# Substitutions in a minibinder against ElaA

The target is the bacterial protein ElaA.

Target sequence: MTLTWTSKKFSDLTLPELYALLQLRTEVFIVEQNCPFQDIDGQDQAAYHLLGYAPQGQLAAYARLFDAGQCYEQVSIGRVVVAPAFRRFGLGRELMRQALAHCEQLFGAQPIKIGAQQYLTEFYQSFGFEQRGEMYLEDDIPHIYMLRP

Starting binder sequence: NEEKEEEKKEEEKEEKIEENIKLLEEIVDGLKTEKDEEKKLKKAKKLLKKLHKKMGKNYIEYILKLLNSPDAEKKLKEAIFMLFALMSGFDLN

Computed backbone of the complex, before any changes:
């Protein structure tokens, strides 16, 4: 399956695009994962939003991209998600490749920092991320910072 | 001819991913809905061992370690969260 990828500033999102990405984040991160937290955290306005559309126009994949100095000193990627209906197509690695490519396109070649679930370390290491620092808890789930130089 | 072979390979890969997702969904449903703590953990571990055999991922091994620990009930939220992260497309092949 081939997605159409675009990244937009918050202010360039149409209302349907904004609704769709927030609906996807809520469906997966809160409802499916049964994890009540403030997903709409006041940071979306400063971000670029990476949108992966299926051929029929559905939002199949999403990530939130921050320029250096917005979330961390470094560029950052977060809210990485594939829509439940599109999981069968194995899109997680392509989403990460696209997130990295769009970060370079938007912000230039720079280090990238993420807060990752500790147990996803191998997945992110395969993209050149390296562990940094000690484990921390976010919403009672173990996390570790990772840096891609 | 090469295009047809590539399409067939892609379909087979997608079918394997879907089977893994269905197994993950069954595990999560059992952990969330089964009232008998011993029964839920035993069934979940059996299915996770089957999944680990199919995928061979360290991520699944970590989930098994959580559920085999003496305090597995306290680790249940973490295990369920890891299962959902895996289902979200993080390395399902």
């Amino acid at each position: 399956m081939t997605l159409t990828w675009t990244s937009k500033k918050f202010s360039d999102l149409t209302l349907p695009e904004l609704y769709a990405l927030l609906q996807l984040r809520t469906e997966v991160f809160i409802v499916e994962q049964n994890c009540p937290f403030q997903d709409i955290d006041g940071q979306d306005q400063a971000a670029y939003h990476l949108l992966g559309y299926a051929p029929q126009g559905q939002l199949a994949a999403y990530a939130r991209l921050f320029d250096a100095g917005q979330c961390y000193e470094q560029v950052s990627i977060g809210r990485v998600v594939v829509a439940p209906a599109f999981r069968r197509f194995g899109l997680g690695r392509e989403l990460m490749r696209q997130a990295l490519a769009h970060c370079e396109q938007l912000f230039g070649a720079q280090p990238i920092k993420i807060g990752a679930q500790q147990y996803l370390t191998e997945f992110y290491q395969s993209f050149g991320f390296e562990q940094r620092g000690e484990m921390y808890l976010e919403d009672d789930i173990p996390h570790i910072y990772m840096l891609r130089p | 001819n090469e295009e047809k072979e590539e399409e067939k390979k892609e379909e087979e890969k997608e079918e394997k991913i879907e089977e893994n997702i269905k197994l993950l969904e069954e595990i999560v449903d059992g952990l969330k809905t089964e009232k008998d703590e011993e029964k839920k953990l035993k069934k979940a571990k059996k299915l996770l061992k089957k999944l680990h055999k199919k995928m061979g991922k360290n991520y699944i091994e970590y989930i098994l370690k959580l559920l085999n620990s003496p305090d597995a009930e306290k680790k249940l939220k973490e295990a369920i969260f890891m299962l959902f992260a895996l289902m979200s497309g993080f390395d399902l092949n």

All structures and effects on binding described here come from a structure prediction model, and none was measured in a laboratory.

## 1. F84→V + L92→F

Q: What happens when the binder gets a smaller side chain in helix 4 and an aromatic one in its terminal loop?

A: The pair is predicted to improve binding greatly, and this variant becomes the incumbent, the best design so far. F84 rests against target E32, whereas V84 meets both E32 and Q33. Binder K32 also gains hydrogen bonds to the backbone of target V31 and E32, and contact with N34. Position 92 has no stable partner before or after. Valine may let the helix sit closer, but neither substitution can be credited alone.

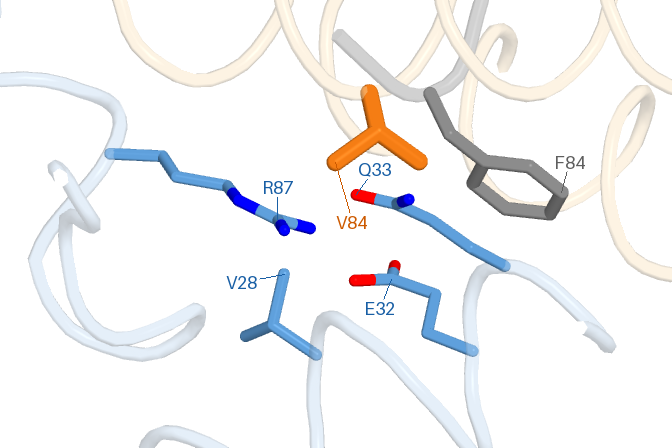
F84→V near target E32, Q33 and R87, with the old side chain gray, the new one orange and target residues blue. The close-ups each come from a single predicted structure, whose polar contacts are dashed; the discussion ignores those that don't recur across predictions.

## 2. F81→R

Q: How does the binder respond when a ring in helix 4 gives way to a positive charge?

A: The substitution is predicted to be tolerated, and the incumbent stays. F81 lies against target Q33, C35, Q117, Y119 and I141, with a backbone hydrogen bond to Y119. Arginine keeps only Q33 and I141 but forms a salt bridge with target D139, which may offset the lost packing.

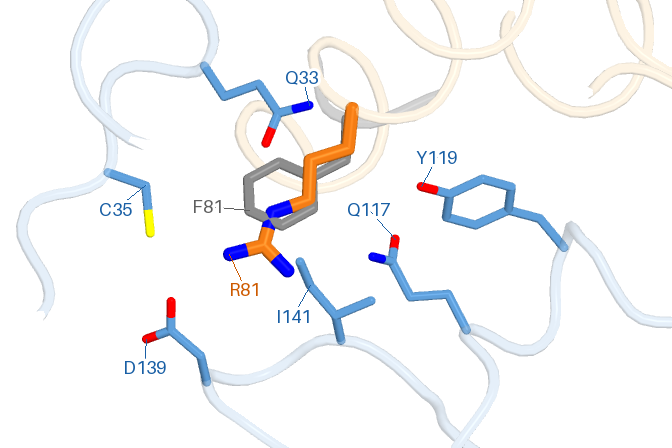
F81→R among target Q33, C35, Q117, Y119, D139 and I141.

## 3. Y59→I

Q: What does isoleucine do in place of this tyrosine in binder helix 3?

A: It ranks higher and is carried forward. Tyrosine packs against target Y119, while isoleucine only grazes it in this variant. A less bulky residue might fit more easily beside the target's ring, but the contacts alone do not explain the gain.

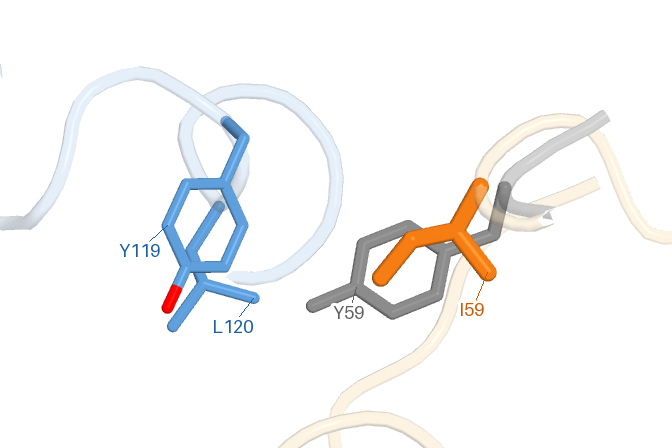
Y59→I beside target Y119 and L120.

## 4. E18→D

Q: Does it matter if this acidic side chain in binder helix 1 is shortened?

A: Shortening it is expected to hurt, so E18 stays. Glutamate lies along target R88, whereas aspartate makes a salt bridge with it. Binder E14 also pairs with R88 and leaves target F89, while binder F92 reaches target F123. The new contacts apparently do not repay the lost packing.

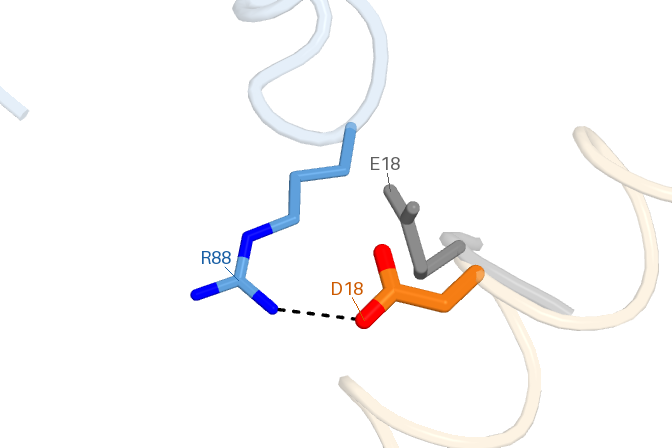
E18→D next to target R88.

## 5. V84→N

Q: What follows when an amide replaces the valine in binder helix 4?

A: The variant ranks far lower and is dropped. Valine sits against target E32 and Q33, but asparagine contacts R87 instead. Helix 1 loses the contacts of E14 with target F89 and I21 with target R87, along with the hydrogen bond from K32 to the target E32 backbone. Binder N58 gains a hydrogen bond to target E122, and binder I59 and Y62 meet target Y119. Such scattered changes suggest that a poor fit at 84 shifts the whole binder.

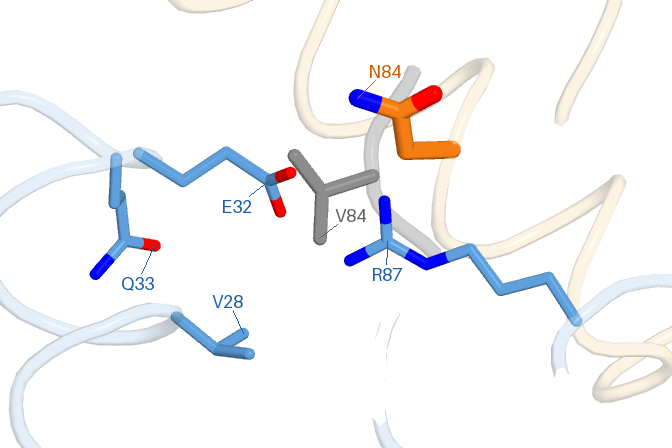
V84→N with target V28, E32, Q33 and R87.

## 6. V28→L

Q: How does a longer hydrophobic side chain fare at this position in binder helix 1?

A: Leucine is predicted to impair binding, and the incumbent keeps valine. V28 only brushes target E32, while L28 packs against it. Binder E18 gains a salt bridge to target R88, but binder E14 loses target F89 and binder I21 loses target R87 and R88. The added bulk may lever the earlier part of the helix away.

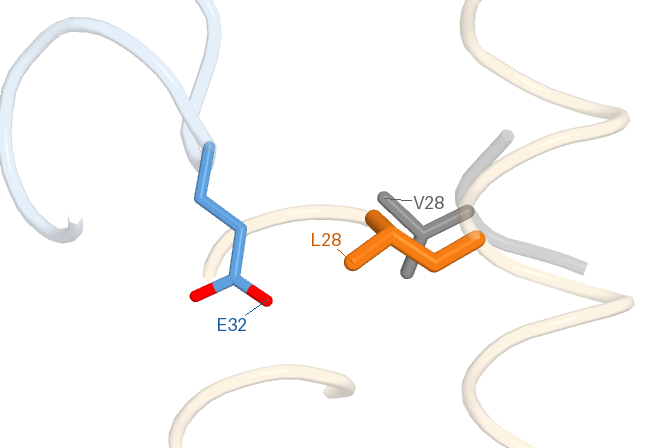
Binder V28→L beside target E32.

## 7. E18→Q

Q: What if binder position 18 keeps its length but loses its charge?

A: This is predicted to be damaging and is not kept. Glutamine hardly reaches target R88, against which glutamate packs, and binder E14 again loses target F89. Taken with the aspartate variant, this suggests that both reach and negative charge matter opposite the arginine.

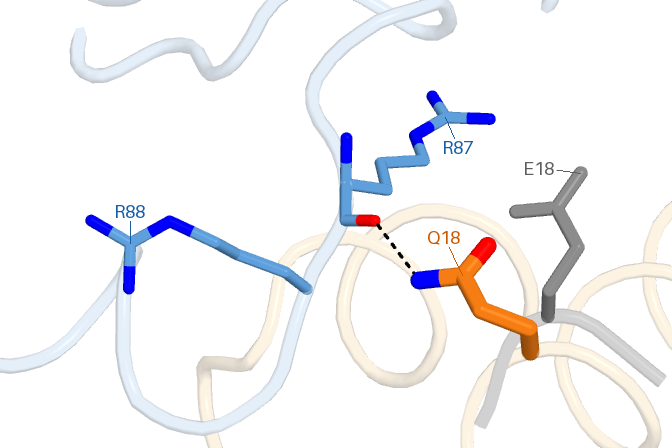
E18→Q near target R87 and R88.

## 8. S88→Q

Q: What comes of a longer polar side chain at the end of binder helix 4?

A: Glutamine is predicted to be advantageous and joins the incumbent. Serine touches target V82 and hydrogen bonds to R87. Glutamine packs against V81, V82 and R87 and hydrogen bonds to the V82 backbone. Both make a backbone-to-backbone hydrogen bond with target G92. The broader fit seems to outweigh the loss of contact between binder I21 and target R88.

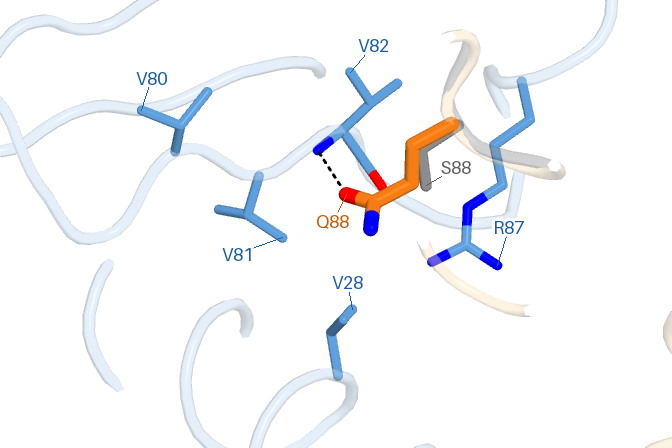
S88→Q among target V80, V81, V82 and R87.

## 9. V84→L

Q: What is the effect of one more carbon at binder position 84?

A: It is expected to hurt badly, so valine remains. Leucine still contacts target E32 and Q33, and binder I21 regains target R88. However, binder K32 loses target N34 and binder F92 loses target E122. Both side chains are hydrophobic, so size or shape is the likely cause.

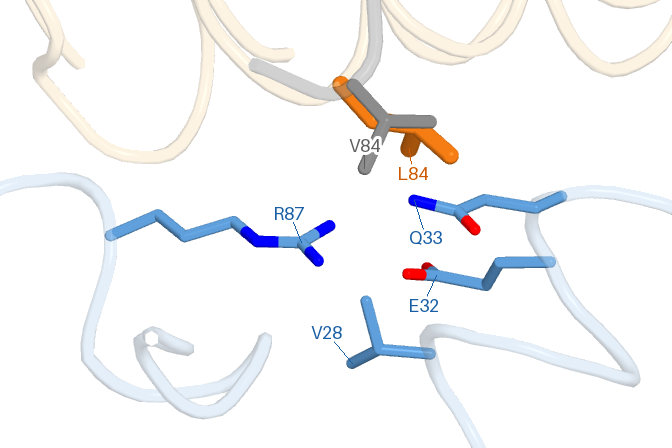
V84→L with target V28, E32, Q33 and R87.

## 10. V84→S

Q: How does a small polar residue do at the same position?

A: Serine ranks about level with valine, which stays. It preserves the packing against target E32 and Q33 and adds hydrogen bonds to both, while binder K77 picks up target C35. Set beside asparagine and leucine, this implies that compactness matters more here than polarity.

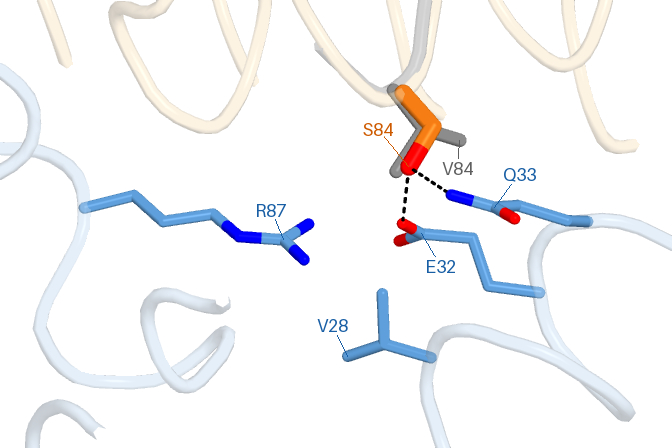
V84→S with target V28, E32, Q33 and R87.

## 11. E25→K

Q: Does reversing this charge in binder helix 1 change the prediction?

A: The ranking scarcely moves, and E25 is retained. Neither side chain has a lasting contact with the target, which probably explains the indifference. Binder F81 loses target Q117 at no evident cost.

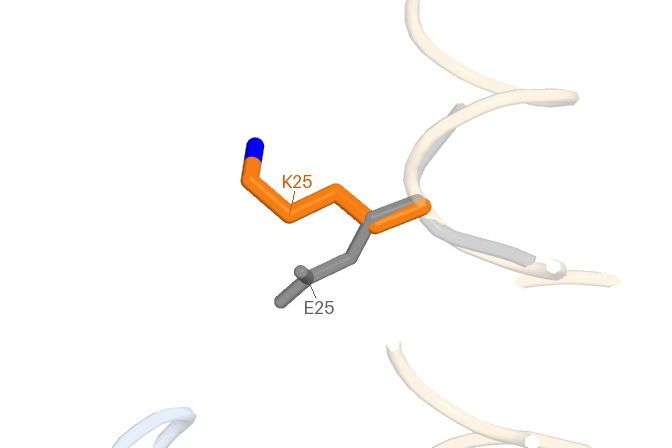
E25→K, with no target residue close enough to be drawn.

## 12. I17→N

Q: What happens when a hydrophobic contact residue in binder helix 1 becomes polar?

A: Predicted binding is about the same, leaving the incumbent in place. Like isoleucine, asparagine rests on target R88, and it adds a hydrogen bond to that residue's backbone. Binder I21 and K77 gain contacts with target R88 and C35, respectively. The new bond may merely repay the cost of taking an amide out of water.

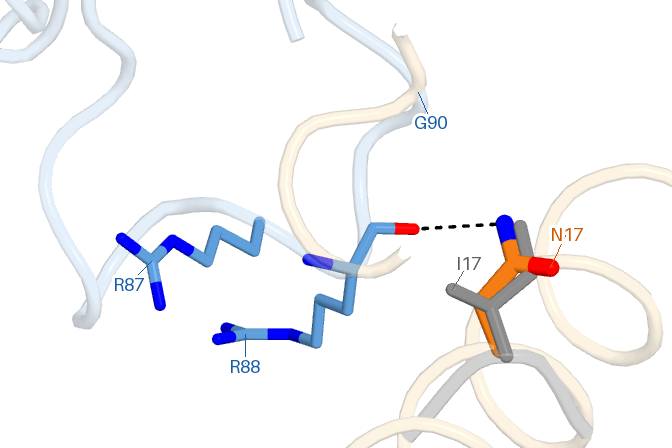
I17→N near target R87, R88 and G90.

## 13. F81→Y

Q: What does a hydroxyl on the binder's F81 ring do?

A: Tyrosine is predicted to be tolerated, but is not adopted. It keeps the contacts with target Q33, C35, Q117 and I141, and adds packing and a backbone hydrogen bond with Y119. The shared ring presumably does most of the work, as the additions bring no clear advantage.

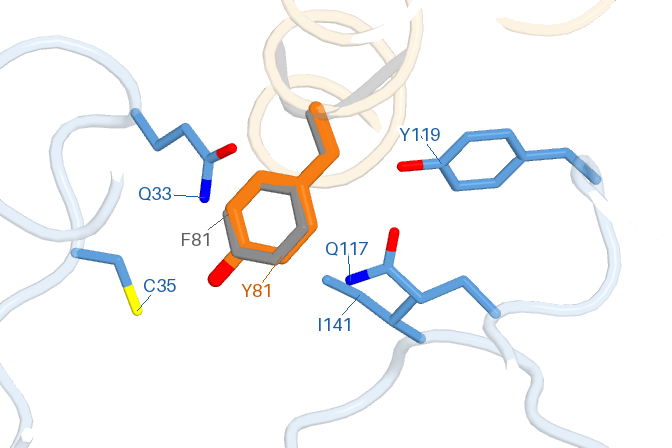
F81→Y among target Q33, C35, Q117, Y119 and I141.

## 14. Q88→E

Q: How does an acid compare with the amide at binder position 88, close to target R87?

A: Glutamate ranks lower, so Q88 stays. It retains the packing with target V81 and V82 and the hydrogen bonds to the V82 and G92 backbones, yet loses R87 despite their opposite charges. New contacts from binder K32 to target E32 and binder K77 to target C35 do not compensate. A charge may be harder to accommodate than a neutral group beside these valines.

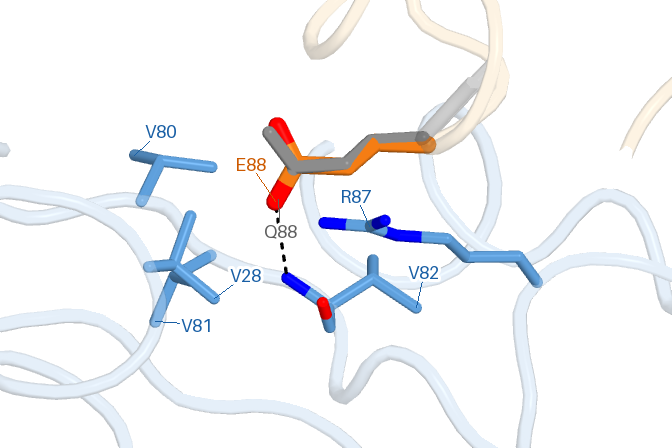
Q88→E among target V80, V81, V82 and R87.

## 15. N93→K

Q: What results from a lysine at the binder's C terminus?

A: The substitution is predicted to be neutral and is not carried forward. Asparagine has no regular partner, and lysine only skims target E122. Binder E18 gains a salt bridge to target R88 and binder K77 meets target C35, but the terminus itself seems too loosely engaged to matter.

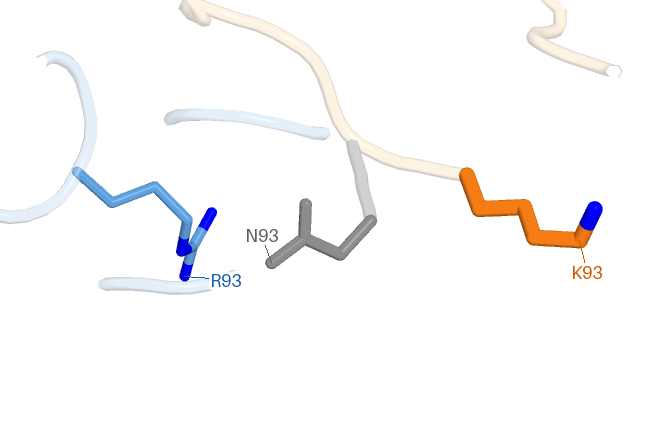
Binder N93→K near target R93.

## What ElaA wants from a binder

The best design carries Y59→I + V84 and F92 from the first variant + S88→Q, and it ranks far higher than the start, with a confidently predicted interface.

Final binder sequence: NEEKEEEKKEEEKEEKIEENIKLLEEIVDGLKTEKDEEKKLKKAKKLLKKLHKKMGKNIIEYILKLLNSPDAEKKLKEAIFMLVALMQGFDFN

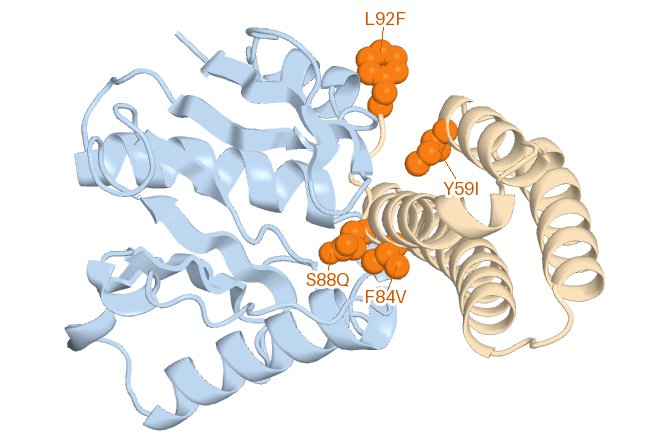
The final complex, with the target pale blue, the binder pale orange and side chains that differ from the start as orange spheres.

Binder helix 4 carries most of the modelled interface. The predictions favor a compact valine or serine at 84, facing target E32 and Q33, and a neutral glutamine at 88, reaching target V81, V82 and R87. Position 81 accepts phenylalanine or tyrosine against target Q33, C35, Q117 and I141, or an arginine that pairs with D139. In the following loop, binder F90 lies against target V80, V82, G92 and F123, though no variant tests it. In helix 3, isoleucine is preferred to tyrosine at 59, beside target Y119.

Helix 1 supplies the other contact surface, with K32 bonding to the target backbone at V31 and E32. Here the predictions favor glutamate at 18, opposite target R88, and valine over leucine at 28. Binder positions 17, 25 and 93 tolerate the alternatives tried.

The choices most strongly disfavored are leucine and asparagine at 84, followed by leucine at 28, aspartate or glutamine at 18, and glutamate at 88. An added hydrogen bond or salt bridge often leaves predicted binding no better, so each side chain is best judged together with its effect on the rest of the interface.